Client: The target is a bacterial TfoX/Sxy family protein, possibly a single domain of it, and the binder is a 64-residue minibinder.

Target: MPHSRELAQRIAALVDGQDGVTQKHMFGGVAFLLRGNMFCGVTNNQLMVRVGPDAYEAALRRPHTTEMTFTGRPLRGFVYVNPAGFRTAPSLASWVRRAMAFVETLPPKRKRRAKPQPAKRQPTQPRSTKSTRRSGATSR

Starting binder: MDYKDLVKEAMKQFPDDLAKFSEEERKEFLKILEDALKEKPGAENLNSVVFDAMVYFFEEMEDQ

Co-folded model of the target and the binder:
Amino acid sequence: MPHSRELAQRIAALVDGQDGVTQKHMFGGVAFLLRGNMFCGVTNNQLMVRVGPDAYEAALRRPHTTEMTFTGRPLRGFVYVNPAGFRTAPSLASWVRRAMAFVETLPPKRKRRAKPQPAKRQPTQPRSTKSTRRSGATSR
Amino acid sequence: MDYKDLVKEAMKQFPDDLAKFSEEERKEFLKILEDALKEKPGAENLNSVVFDAMVYFFEEMEDQ
């Protein structure tokens, strides 16, 4: 994926020096987060952009832009942009700026669970109780 | 290649990334991934579906 690595490097350069920006390199792609909220990412030479619910329909009308779907449903507020939509530096910068502007309106997230394997630095447990201790399968 | 084979292929391609999850998280993620691959099968979709599953897992599920 040389084009995906190049795109990730272009994004990293645009956000260089910004406080609170981190990256997740997982599953063959890169996600960029601002204070724990994903704002864009790179996979399969496509750019994922989180524009948020208010800008979503307008973003989908732009050329080279498609919805991001999961289990047959749109992930509202997220779009994919194909290479022609971010080829120039101004076009990529515009998408990145829009995404950062949206996630700046969100509360910061705790750094979470991109965490280590079974050597377990405990997430606490009781809070994510949705299935903790269910059927006794919890490991604490 | 059906969706169960695709789940096995994802586990084969991304063992280090899956190891970053706790055991409970990995179980939940693989279930989500299985459901997504059932809806959008095809080996050419595997990488994008896995990435989308990750976005959904971290941005939509963990805050609920």

Where do they meet?

Consultant: The site spans target strands and two loops, one bearing F27 and the other F70. Binder helices 2 and 3 meet those loops, while helix 4 lies across the strands and reaches target R50 and K109. All structures and binding effects here are computational predictions, with nothing measured. Each variant carries mutations in the binder and is compared with the parent, the best design so far.

Client: Would a variant with D17→G, F21→L and M61→F be preferred over the parent?

Consultant: No, the parent is predicted to bind far better. Its D17 and F21 both rest against target M26 and F27, and D17 hydrogen-bonds to the F27 backbone; M61 has no lasting contact. The variant cannot be placed reliably, perhaps because glycine removes that bond and loosens helix 2.

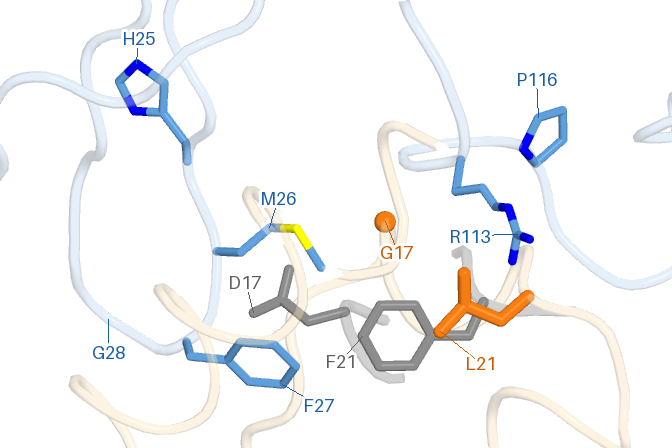
D17→G and F21→L overlaid on the parent's pose near target M26 and F27, with old side chains gray, new ones orange and target residues blue. Each close-up shows one of several predicted models, with close polar atoms joined by dashes; the discussion ignores those that don't recur across predictions.

Client: Is a variant with K20→E, S48→K and D52→N predicted to bind weaker or stronger?

Consultant: Weaker, by prediction. The pose shifts, and position 20 loses target M26 and its hydrogen bond to the H25 backbone. Yet K48 gains a bond to target Q46, and N52 keeps target M68 and Y80 while bonding to the T69 backbone. Extra hydrogen bonds need not mean a better interface.

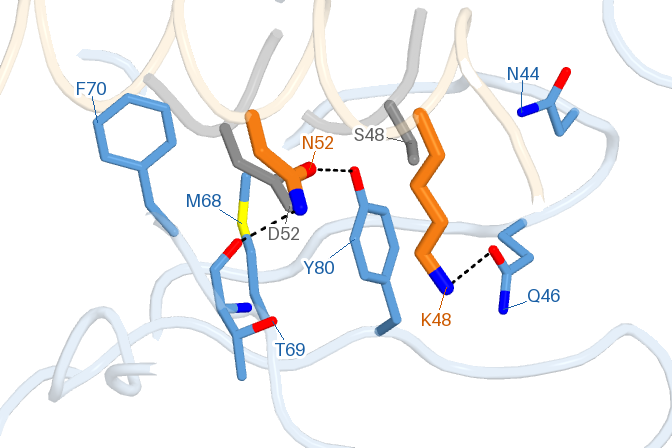
D52→N and S48→K beside target Q46, M68, T69 and Y80.

Client: How do L18→R, F29→W and S48→D affect recognition?

Consultant: Predicted recognition suffers badly. Binder L18 and F29 both lose target F27, and the binder settles differently, with D48 grazing target L75 where S48 grazed N44. A charge and a bulkier ring may spoil the nonpolar pocket holding target F27.

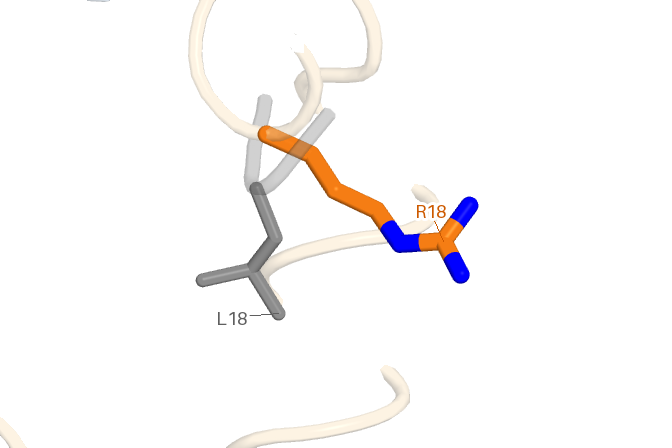
L18→R with the parent overlaid on the new pose, and no target residue near enough to draw.

Client: Do F14→W, E25→A and D52→H give the target a stronger predicted partner?

Consultant: No, a much weaker one is predicted, with no dependable pose. In the parent, F14 touches target F27, E25 only brushes target R113, and D52 meets target M68 and hydrogen-bonds to Y80. The larger side chains at 14 and 52 may not fit.

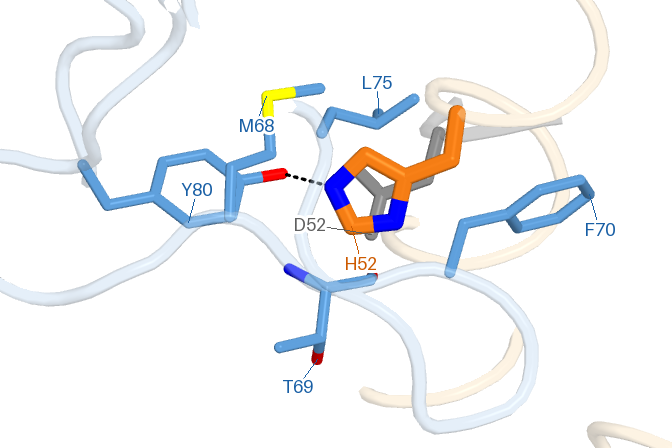
D52→H among target M68, F70 and Y80.

Client: Rate E9→I with M54→V: helps, hurts or neutral?

Consultant: Hurts, by prediction. Position 9 stays off the interface, and V54 still touches target M26 and F27. Binder E60 gains target L75, but binder K20 and F21 lose M26, and K20 its bond to target H25. Short, branched valine may fill the space less well than methionine.

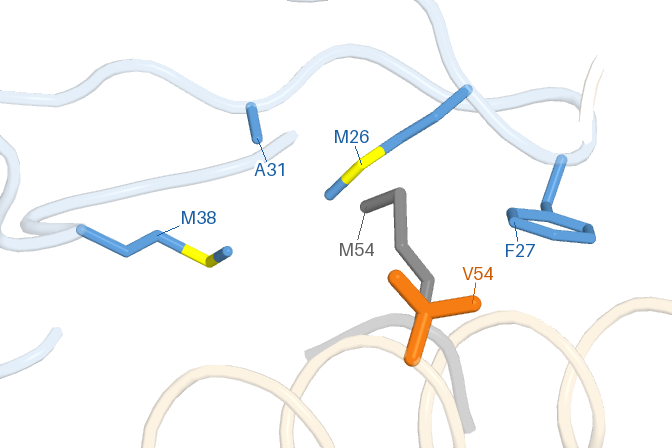
M54→V beside target M26 and F27.

Client: Is predicted binding lower or higher after I32→H and V50→M?

Consultant: Lower, in the model. H32 still meets target F70 and M50 still meets target F27. Binder F51 gains target A31, while binder E39 loses target T71. These small changes explain little, though polar histidine may suit the F70 ring less than isoleucine does.

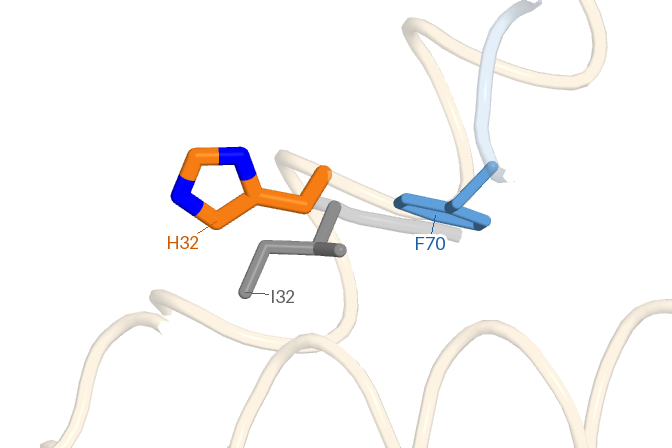
I32→H against target F70.

Client: Would E25→S, F51→W and A53→T be preferred over the parent?

Consultant: Yes, this variant is predicted to bind better and becomes the parent. Where F51 touched target G29 and T43, W51 also covers V30, A31, G41 and M48. T53 keeps target F70, and S25 makes no stable contact. Binder K20 and F21 lose target M26, and K20 its H25 bond, so those contacts look dispensable. Tryptophan's broad ring spreading over small strand residues is the likeliest gain, though it isn't tested alone.

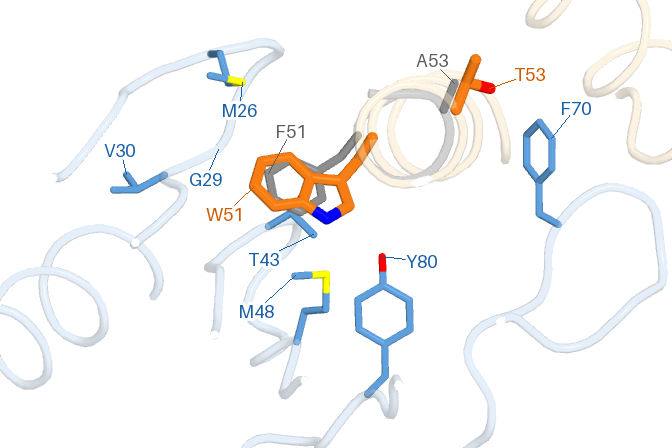
F51→W and A53→T with target G29, V30, T43, M48 and F70.

Client: Would S25→W with W51→Y be expected to bind weaker or stronger?

Consultant: Much weaker, as modelled. Position 25 stays clear of the target. In a different pose, Y51 leaves tryptophan's patch for target F27, M38, M68, F70, L75 and F78. Its hydroxyl may suit the original patch poorly.

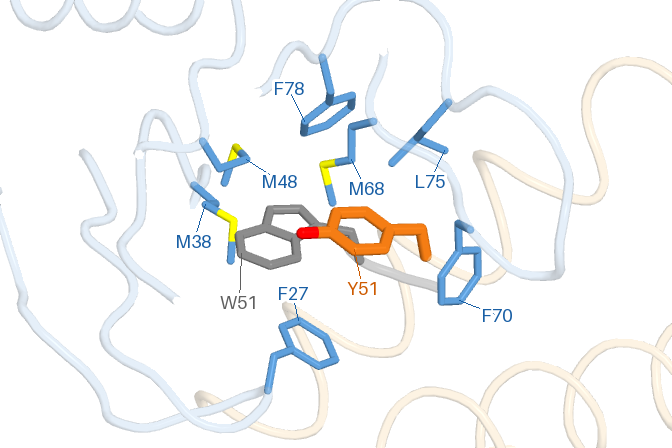
W51→Y near target F27, M68, F70 and F78, with the parent overlaid on the new pose.

Client: What do W51→F, D52→N and E62→R do to recognition?

Consultant: It suffers greatly in the prediction. As the pose shifts, F51 loses target V30 and A31 but picks up M26 and M68, and binder D17 loses target M26 and F27. N52 again adds a bond to the target T69 backbone. R62 replaces a salt bridge to target K109 with a like charge, so repulsion may compound the smaller ring at 51.

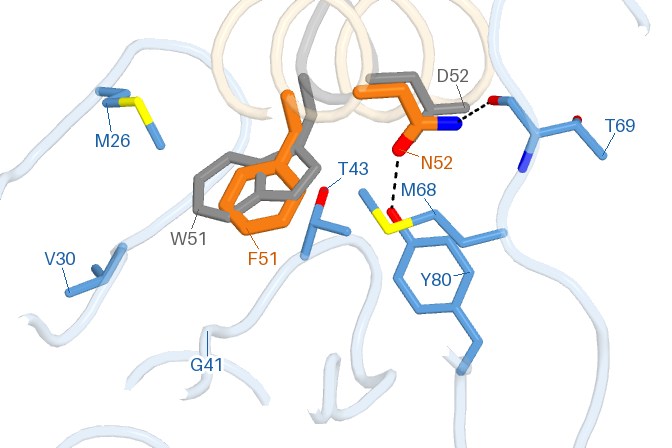
W51→F and D52→N among target V30, T43, M68 and Y80.

Client: Is E39→V with E59→Q expected to make a stronger partner?

Consultant: No, an equivalent one is predicted, so the parent stays. V39 still touches target T71. Q59 keeps target F78 but loses M38 and the salt bridges to R50 and K109. New contacts in the shifted pose, including binder V55 with target M38 and binder F58 with target M26, may compensate.

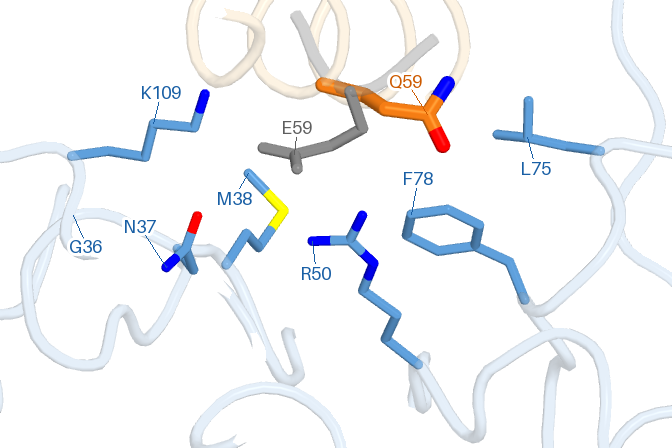
E59→Q near target M38, R50, F78 and K109.

Client: How would you rate D17→M with S25→A?

Consultant: It is predicted to hurt severely, leaving no trustworthy pose. S25 has no regular target contact, so suspicion falls on position 17. Like glycine, methionine lacks a side chain able to replace aspartate's hydrogen bond to the target F27 backbone.

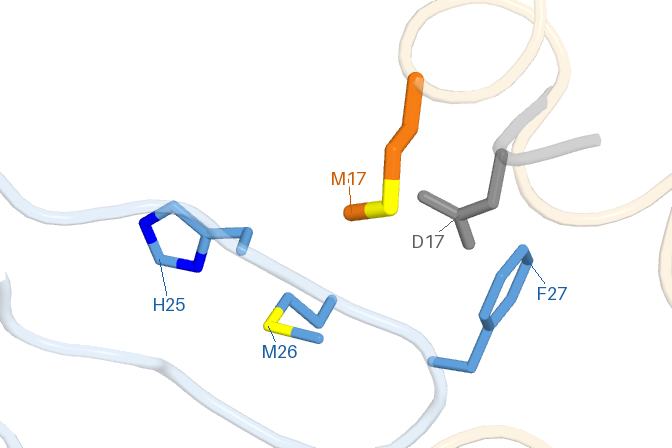
D17→M beside target H25, M26 and F27.

Client: Is computed binding lower or higher after F29→N, A36→E and S48→H?

Consultant: Far lower, by prediction, and the arrangement is uncertain. In the parent, F29 meets target F27, A36 meets target F70, and S48 skims target N44. Putting polar or charged groups against both target rings plausibly undermines both contacts.

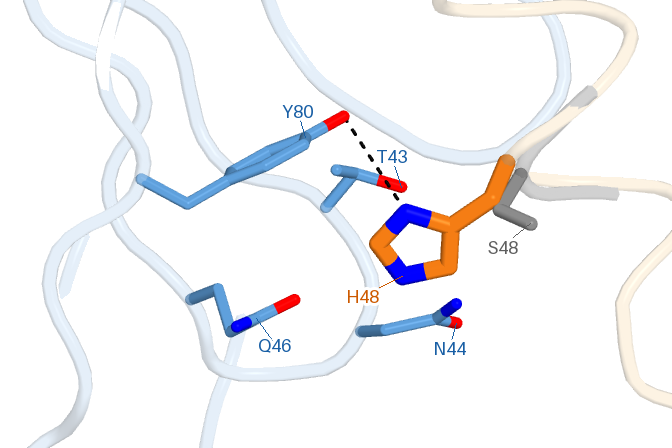
S48→H near target T43, N44, Q46 and Y80.

Client: Would A19→Y with D52→A be preferred?

Consultant: No, the model strongly favors the parent. Position 19 remains off the interface. A52 touches target F70 but loses M68 and the Y80 hydrogen bond, and binder E59 slips off target M38. Aspartate's bond may help hold helix 4 in position.

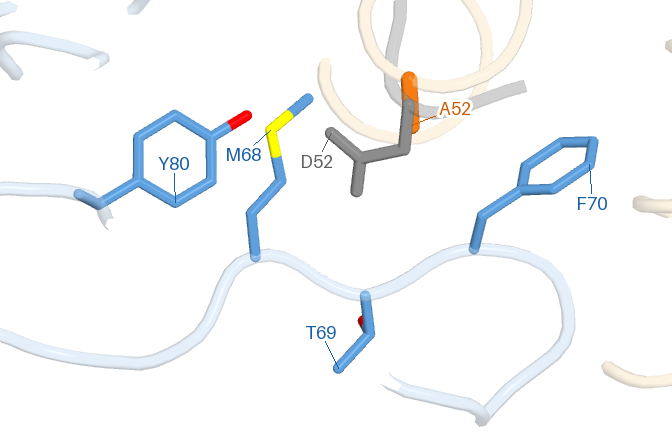
D52→A near target M68, F70 and Y80.

Client: Is E39→M with D52→F predicted to bind weaker or stronger?

Consultant: Far weaker, as computed. M39 keeps target T71. F52 touches target M68, T69, F70 and L75 but cannot hydrogen-bond to Y80. The pose shifts, pulling binder T53 off target F70 and binder E59 off target M38. Added nonpolar contact apparently doesn't repay the disruption.

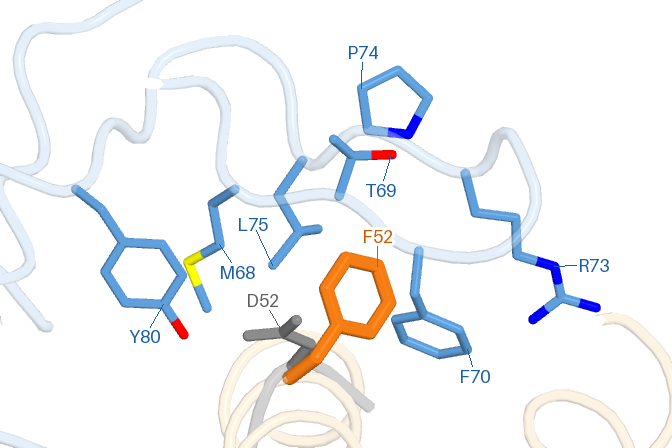
D52→F among target M68, F70, L75 and Y80.

Client: How is recognition affected by F29→M, D52→L and V55→E?

Consultant: Predicted recognition falls sharply, and no credible pose emerges. The variant removes a ring touching target F27 and the side chain bonded to target Y80. It also puts a charge where V55 nestles among target M48, M68 and F78, probably a costly place to bury one.

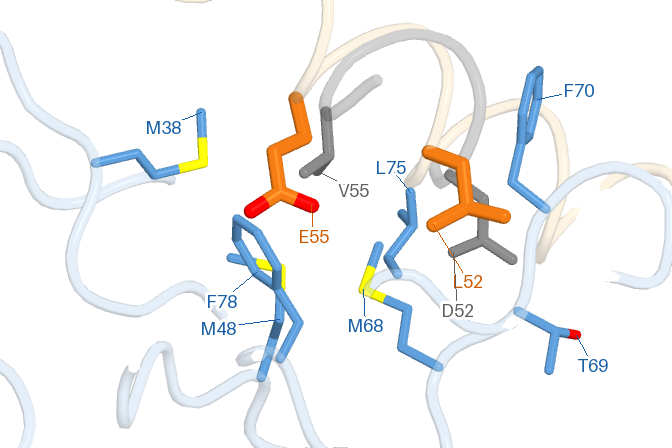
V55→E and D52→L overlaid on the parent's pose near target M48, M68 and F78.

Client: Do F21→K, N47→H and M54→T make a stronger predicted partner?

Consultant: No, a far weaker one in the model. K21 loses target F27, and T54 keeps only target M26. H47, whose predecessor brushed target N44, now meets F27, while binder F14 and D17 lose it. Polar replacements seem to dismantle the pocket around that ring.

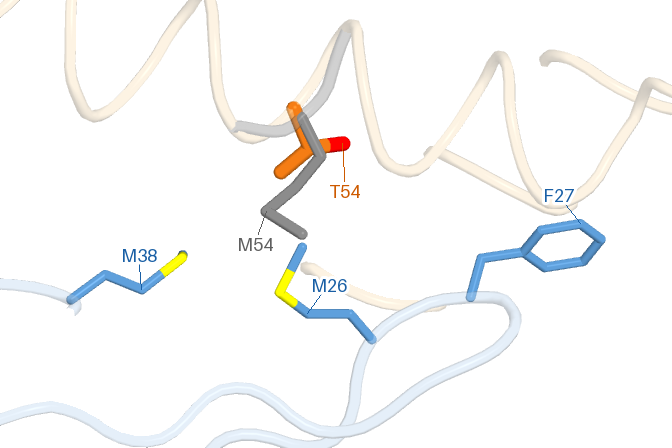
M54→T beside target M26, F27 and M38.

Client: Does L18→K with K20→E help, hurt or do neither?

Consultant: It is expected to hurt greatly. Position 20 gives up only a faint touch on target H25, but position 18 loses target F27, and the shift takes binder D17 off that loop too. As with arginine, a charge seems a poor substitute for leucine.

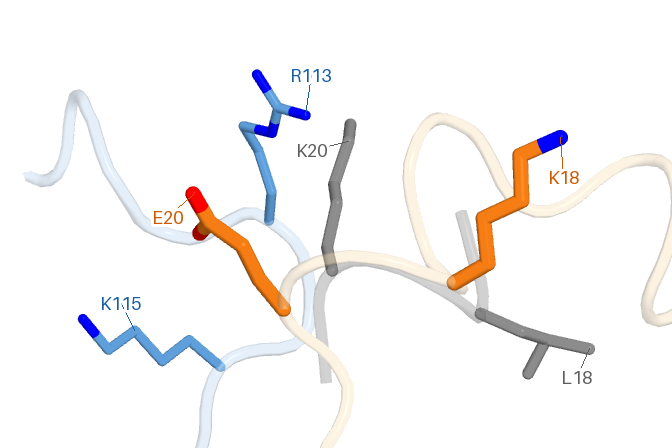
K20→E and L18→K near target R113 and K115, with the parent overlaid on the new pose.

Client: Is modelled binding lower or higher after L18→R, A19→I and I32→M?

Consultant: Much lower, as computed. I19 stays off the target and M32 keeps target F70. R18 trades target F27 for K24, L33 and a bond to the G36 backbone, while binder D17 again loses its hold. Arginine's new partners don't appear to replace the nonpolar pocket.

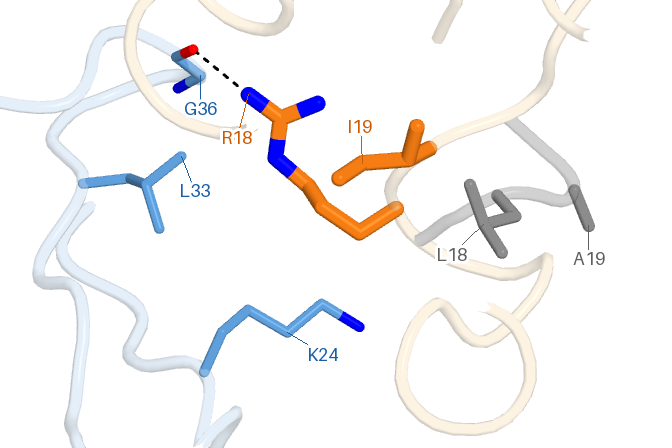
L18→R and A19→I near target K24, L33 and G36, with the parent overlaid on the new pose.

Client: Would I32→L with E39→A be preferred over the parent?

Consultant: Yes, it is predicted to bind better, and both mutations are kept. L32 still meets target F70 and A39 still meets target T71, so the contacts don't explain the gain. Both residues favor helices, which might steady helix 3.

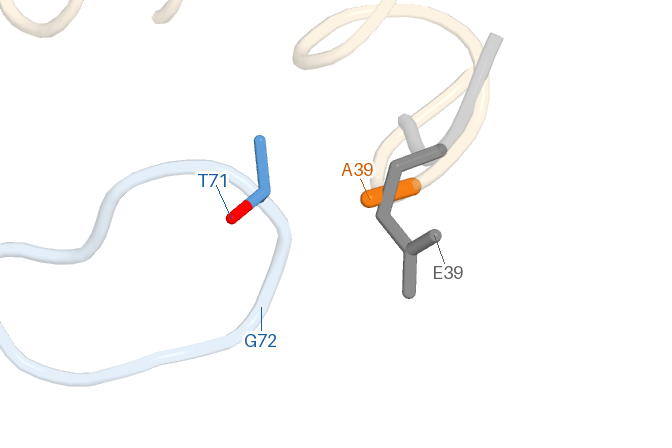
E39→A beside target T71 and G72.

Client: Which design is best overall?

Consultant: That one, carrying E25→S, I32→L, E39→A, F51→W and A53→T. It is predicted to bind better than the start, with a confidently modelled interface.

Final binder: MDYKDLVKEAMKQFPDDLAKFSEESRKEFLKLLEDALKAKPGAENLNSVVWDTMVYFFEEMEDQ

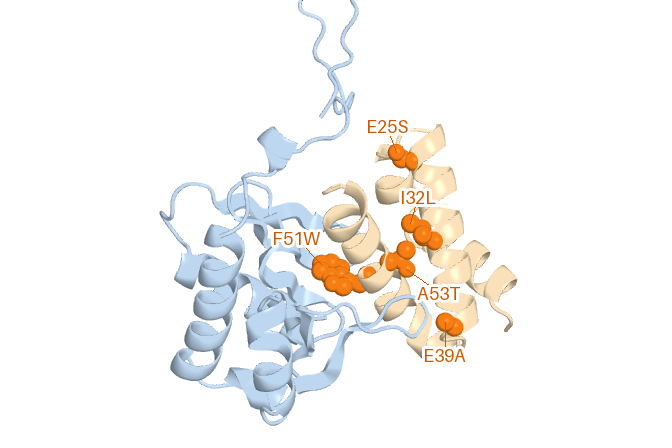
The final complex, with the target pale blue, the binder pale orange and side chains that differ from the start as orange spheres.

Client: What does this target want from a binder?

Consultant: Since the mutations come in groups, single positions are judged by inference. The predictions favor enclosing target F27 with nonpolar binder residues F14, L18, F21, F29, V50 and M54, with D17 bonding to its backbone. On the target strands, they favor broad W51, compact nonpolar V55, and D52 bonded to target Y80. Target F70 suits binder L32, A36, T53 and Y56, with small A39 beside target T71. Binder E59's salt bridges look negotiable.

The predictions argue against charges at binder positions 18, 21, 36 and 55, a positive charge facing target K109, shrinking W51 or M54, and replacing D17, F29 or D52. Above all, they favor keeping the pocket around target F27 intact while covering the neighboring strands.